Biochemist: The target is a hydroxyacid dehydrogenase from Bacillota: MLLKEINHGWILKLRKRRISMEQIKVLVINDEGEDIQLEEEIISESLKRKNVGLTVKYIPAADTLSIAEELPEADGIISVYTKFDRNTLEQMKKCKIIATQTIGINTIDLDAATDEGICITNVPDYCIEEVALHTVTLALSCVRKTSTYEKLARNKIWNVEDIYKQGEIHRLQGRVYGLVSFGNIARRVAELMKAFGMKIIAFDPFLDDAVFEEHYVQRAESLEELFASCNIISIHTPLTPNTKGIIDIKLIEKMPRGGILINTARGEIIKEEDLYDALREGILDSAGIDVITDETELKSSLYELDNVIITPHVAYYSEEALTECRRKAAEQIGTTIGSNIIPKYLVNKSVKGKTKAILS

The starting minibinder is: GEEERRRREREYKAQLKMLRRMFRQLDYMRNVDQAFGAYDDEENEEYGERWREAFGDYERERDRAIDRRMKELRERLAALIAEYKAFR

Computed backbone of the complex, before any changes:
């Protein structure tokens, strides 16, 4: 009797602990729809070793009343474009992290978030694979002249003279592929182009030699050296005051005659009139571009040329890239709340000394 | 009736999907320079900072035009959601 009563009381204490178990609340505030199963699964996995409950709740971004009602009790937020000003952030007493499903974070007051100890993350790398693949696709399409030959065939032009008038085609093995910048996108392009037997050379003024050695890529010491050494070059730099117009006729002329230039970064990095002149005069064999200088008015002389492939700023796109953006945002929640680790995609670095979460 | 309700729901979902995809394209076009500085490990963390700092102070008329379009899309999304809630 006494032993049975002791065991029953012990069981009731265990049940009480489960009933009063801490609840982690994450809001998904977007317009992607009510299906948040992907986010739930990722965050739940991160919390499986913590003895806590989890609620992941969808709120439409337009439902400002429900958002305001729920924010004070939220431990984490997944957001797309909801505005988080200082007044809003000050009400979010339990929140440890806001993870956006975007690259841009302009809707969030970073200083106010830092003051409240809230980590802010974004997803700048969700389409690395797509941009790299599109770069390679444009390069191969230029090499093999697929756009030109497809037009010839549609016009019932099927003769040797017209085929060879389009210029020389060279096999890729043993030729040199150059990369302007050696960030994550360029590194993926290097991996893909190596599979075609190409030698890879990259120029990046911000990276140590060890990074180039680690990736088995030759380092160019300057843009001039890179251009002089390469048969095909692709552009992977951000647009800054220092990179605007940095690819000009002087650099292009250093390429072996019949070179190919690929741009999936920003139109303004290449002086567009110089690109036009180089293509028209045969200094370049061809170019593949996903960007132009004037994407507001869509004005470009490049439309007049037969030896340029132009795609409409679409390199980011696949169905999987859209899902990856969701996945990576949820992973930041899991890292911060579930694993107590500094989230990889932290934007407001100064929060580390002020965070509500225990980070390592 | 029921068929008309289902037709309107399909149209709503298609419009919502399209507007969200337009927003995704604009977010990429506006902000992709940050992606070129993205990194996978700690030894490249400083790399991303150098690029973000360099472009973060750089603003262009194209960027302001994109910001206006993104604001308009957010307003269109809010209106579409509100219209559908009233229909339901």

All structures and changes in binding here are predictions, not measurements.

What happens with binder asparagine 31 to tyrosine and phenylalanine 36 to arginine?

Structural biologist: Computed binding goes down, so the starting design remains our template, the best so far. Tyr31 adds a hydrogen bond to target Asn106. In the binder's loop, however, Arg36 loses the phenylalanine's packing against target Ile185, His236 and Thr237 and brings positive charge near target Arg266, which may outweigh that gain.

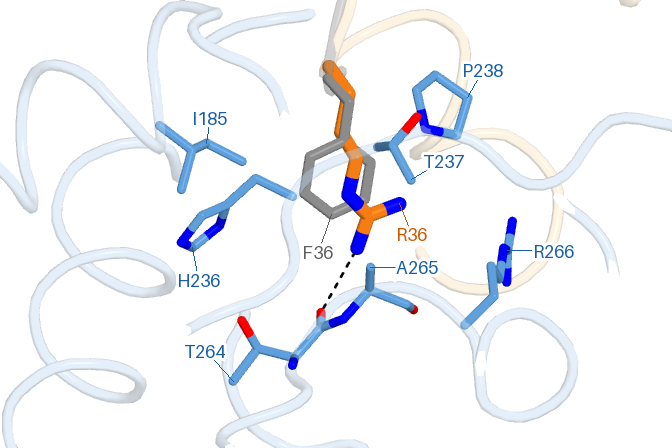
Phenylalanine 36 (gray) to arginine (orange), with target residues including Ile185, Pro238 and Arg266 in blue. Throughout, dashed lines are the polar contacts of just the one model drawn; the description keeps to bonds found in a majority of the models.

Biochemist: And phenylalanine 23 to tyrosine with arginine 24 to methionine?

Structural biologist: This mutant scores about level with the template, which stays. Either ring at 23, in helix 1, rests against target Val80 and Tyr81. Met24 still touches target Leu322 but gives up the salt bridge to target Glu32.

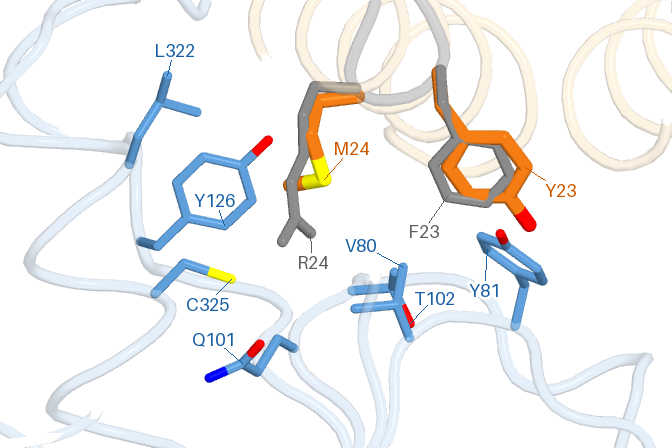
Phenylalanine 23 to tyrosine and arginine 24 to methionine, near target Val80, Tyr81 and Leu322.

Biochemist: Asparagine 44 to aspartate and phenylalanine 55 to methionine, in helix 2?

Structural biologist: That ranks higher and becomes the template. Asn44 only grazes target Arg187, whereas Asp44 forms a salt bridge with it. Met55 preserves the contact with target Thr240. The charge pairing plausibly helps, though neither substitution appears alone.

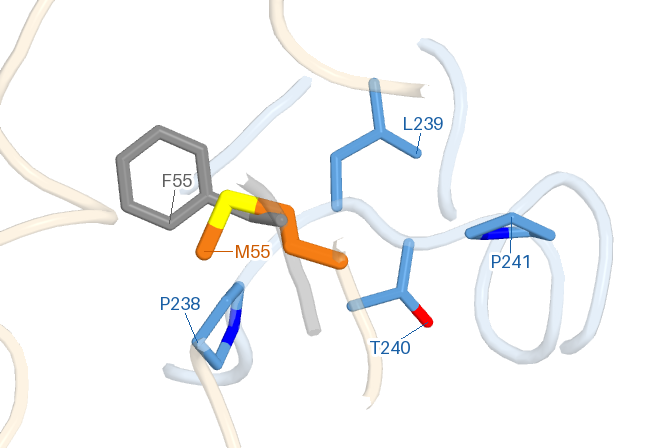
Phenylalanine 55 to methionine, beside target Pro238 and Thr240.

Biochemist: What about aspartate 27 to glutamine and glutamate 45 to aspartate?

Structural biologist: It is less likely to bind, by the model. Asp27 hydrogen-bonds to the backbone of target Ile103 and Gly104, and the longer, neutral glutamine loses both bonds. Asp45 loses only a marginal contact with target Lys349, so I suspect position 27.

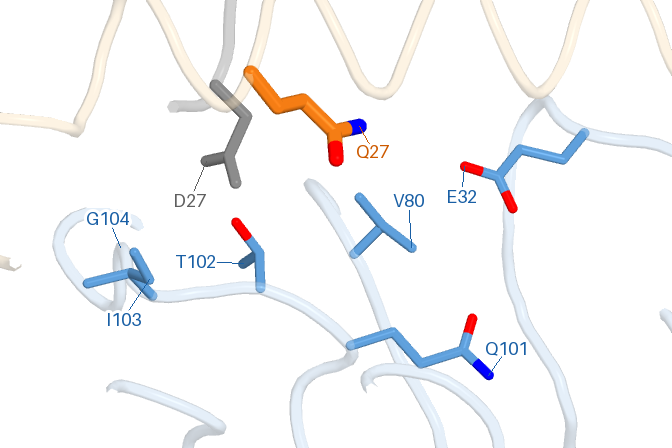
Aspartate 27 to glutamine, with target Thr102, Ile103 and Gly104.

Biochemist: Arginine 24 to methionine again, now with isoleucine 81 to tyrosine?

Structural biologist: Computed binding goes up, and both carry forward. Met24 again sacrifices the salt bridge. In helix 3, Ile81 touches target Asp31, while the binder's larger Tyr81 reaches target Pro60, Ala62 and Asp63, hydrogen-bonding to the last. That reach may explain the gain, although the tyrosine's effect isn't isolated.

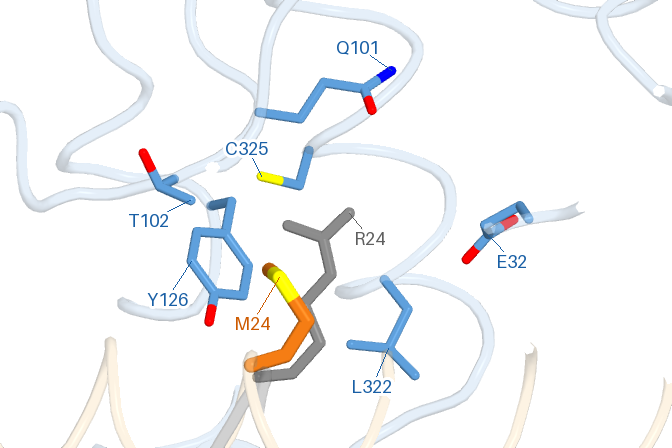
Arginine 24 to methionine, among target Glu32, Gln101 and Leu322.

Biochemist: Arginine 21 to proline and tyrosine 28 to serine?

Structural biologist: The mutant scores far below the template. Tyr28 nestles against target Cys127, Val131, His313 and Tyr316; little serine retains only Tyr316. Pro21 removes a salt bridge to target Glu319 and may also strain helix 1.

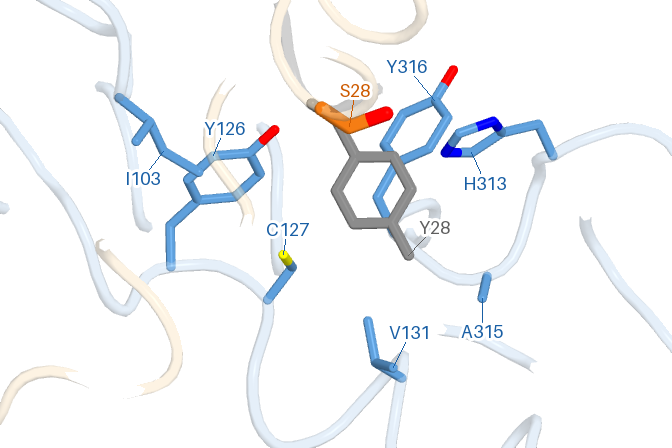
Tyrosine 28 to serine, with target Cys127, Val131, His313 and Tyr316.

Biochemist: How about phenylalanine 23 to leucine with glutamate 43 to asparagine?

Structural biologist: It ranks lower. Leu23 keeps contact with target Tyr81 but loses target Val80, while position 43 hardly engages either way. An aromatic ring probably covers this patch better.

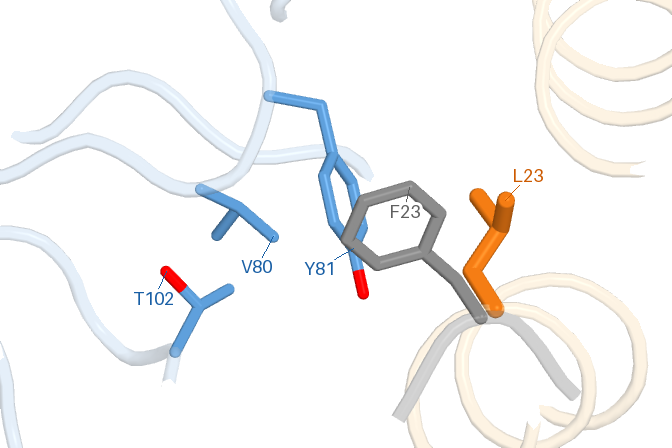
Phenylalanine 23 to leucine, beside target Val80 and Tyr81.

Biochemist: Arginine 62 to glutamate and methionine 70 to leucine, in helix 3?

Structural biologist: Computed binding is about unchanged, so neither is kept. Arg62 contacts target Leu239 but sits near positive Arg266. Glu62 hydrogen-bonds to target Thr296 but sits near negative Asp294, perhaps exchanging one repulsion for another. Neither residue at 70 makes lasting contact.

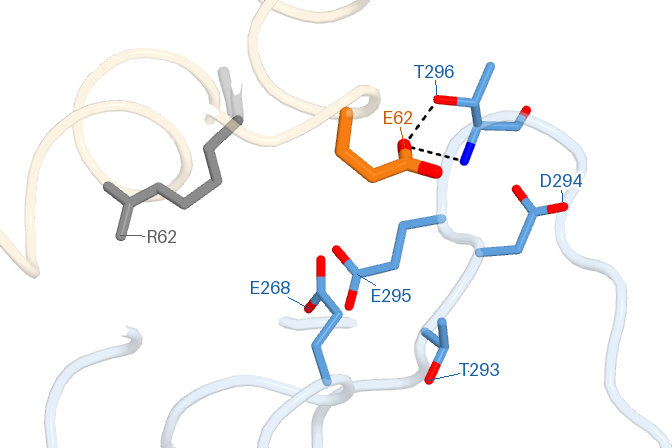
Arginine 62 to glutamate near target Asp294 and Thr296, with the old binder overlaid on the new pose.

Biochemist: Tyrosine 28 to tryptophan with arginine 62 to glutamine?

Structural biologist: It ranks alongside the template, which stays. Trp28 occupies much the same site as tyrosine and hydrogen-bonds to target His313, suggesting room for a larger ring. Gln62 trades the arginine's contacts for hydrogen bonds to target Glu268, Thr293 and Glu295.

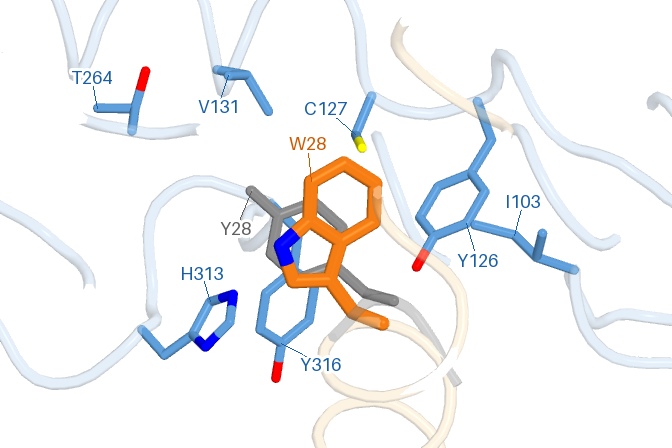
Tyrosine 28 to tryptophan, among target Ile103, Cys127, His313 and Tyr316.

Biochemist: Aspartate 27 to proline and glutamate 45 to proline?

Structural biologist: That is far less likely to bind, by the model. No reliable placement emerges, so the new contacts are unknown. Proline cannot reproduce Asp27's hydrogen bonds or Glu45's salt bridge to target Lys349, and it may distort both helices.

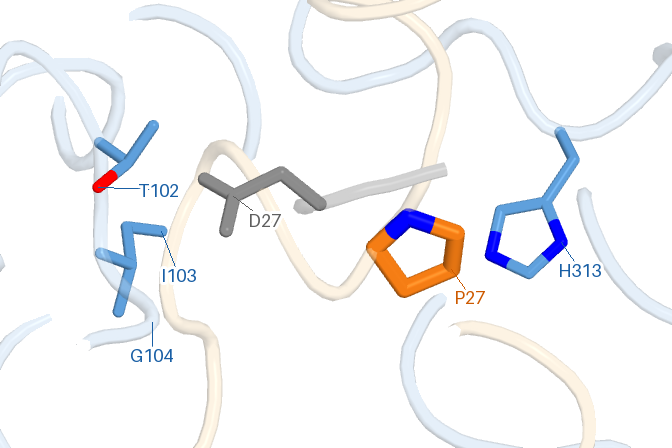
Aspartate 27 to proline near target Ile103 and Gly104, with the mutant overlaid on the template's pose.

Biochemist: What of tryptophan 51 to tyrosine and arginine 69 to glutamine?

Structural biologist: Computed binding goes down. Trp51, in helix 2, spreads across target Pro205, Phe206, Pro238, Thr240 and Thr243, whereas tyrosine reaches only Pro238. Arg69 has little contact to lose, so the smaller ring is the likelier cause.

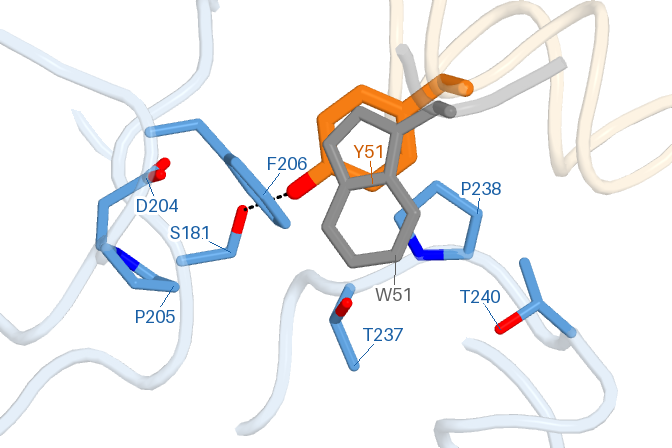
Tryptophan 51 to tyrosine, with target Pro205, Phe206, Pro238 and Thr240.

Biochemist: Tyrosine 28 to phenylalanine and tyrosine 58 to arginine?

Structural biologist: This scores below the template, and the binder shifts position. Phe28 preserves the tyrosine's packing. Loop residue 58, though, stops covering target Leu239, Thr240 and Pro241 and puts positive charge near target Lys244, which probably matters more.

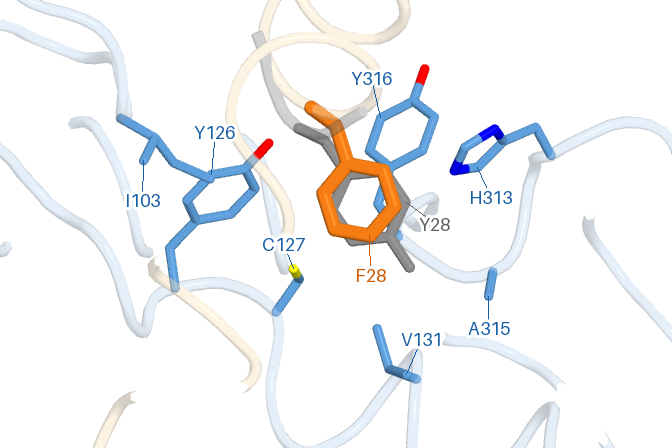
Tyrosine 28 to phenylalanine, beside target Cys127, Val131, His313 and Tyr316.

Biochemist: Arginine 20 to alanine with arginine 21 to phenylalanine?

Structural biologist: The pair ranks lower. Ala20 loses the hydrogen bond to target Gln101 and most of the packing. Phe21 leans on target Tyr317 instead of pairing with target Glu319. That nonpolar contact apparently cannot replace what the arginines supply.

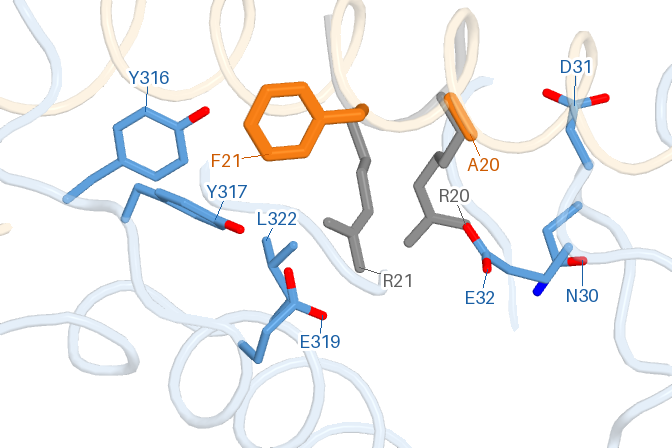
Arginine 20 to alanine and arginine 21 to phenylalanine, near target Glu32, Tyr317 and Glu319.

Biochemist: Leucine 16 to phenylalanine and arginine 60 to threonine?

Structural biologist: This mutant is more likely to bind, by the model, and becomes the template. Packing at position 16 moves from target Asp31 to Glu32, and binder Lys13 and Lys17 gain salt bridges to target Glu32 and Glu34. Thr60, in a loop, only brushes the target but removes positive charge near its Arg266. Either substitution could contribute.

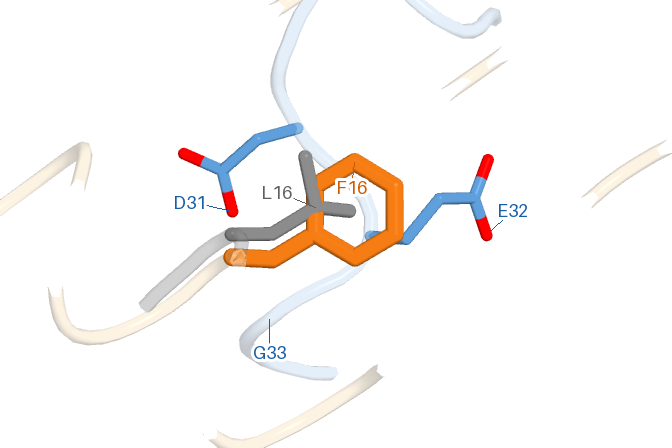
Leucine 16 to phenylalanine, with target Asp31, Glu32 and Gly33.

Biochemist: And glycine 37 to tryptophan with arginine 62 to aspartate?

Structural biologist: Computed binding holds about steady, and the template stays. Trp37 loses the glycine's backbone hydrogen bond to target Asn184. Asp62 replaces a salt bridge to target Glu295 with hydrogen bonds to that residue's backbone and to target Thr296, but approaches negative Asp294. The gains and losses may cancel.

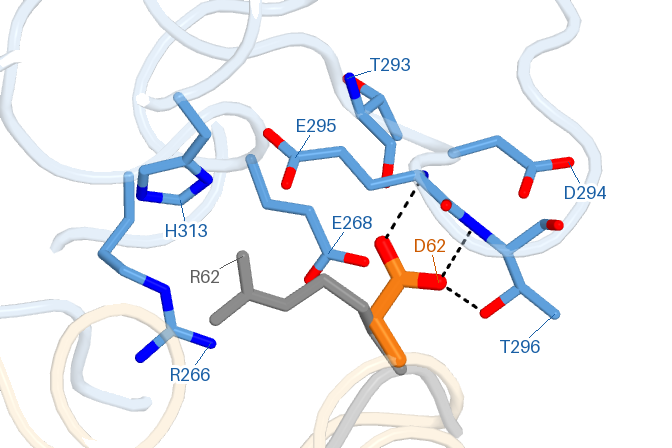
Arginine 62 to aspartate, among target Arg266, Asp294, Glu295 and Thr296.

Biochemist: Which design ranks highest overall?

Structural biologist: The one carrying Phe16, Met24, Asp44, Met55, Thr60 and Tyr81, which scores far above the start: GEEERRRREREYKAQFKMLRRMFMQLDYMRNVDQAFGAYDDEEDEEYGERWREAMGDYETERDRAIDRRMKELRERLAALYAEYKAFR

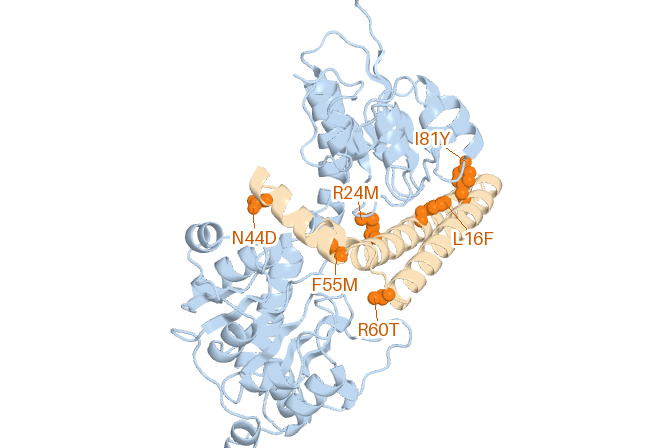
The final complex, with the target pale blue, the binder pale orange and substituted side chains as orange spheres.

Biochemist: So what does this target want from a binder?

Structural biologist: Paired substitutions leave individual roles uncertain, but the predictions favor aromatic rings at binder positions 23, against target Val80 and Tyr81, and 28, against target Cys127, Val131 and Tyr316. They also favor Phe36, Trp51 and Tyr58 around the target's Pro238 loop. Phe16 and Tyr81 on the binder may usefully extend the packing.

The preferred polar residues are Asp27, meeting the target backbone at Ile103 and Gly104, and Arg20, Arg21 and Asp44, facing target Gln101, Glu319 and Arg187 respectively. Position 62 appears to tolerate varied polar side chains. The predictions argue against prolines within the binder's helices, smaller side chains at 23, 28 or 51, and arginine at 36 or 58, where the target already has positive charge nearby.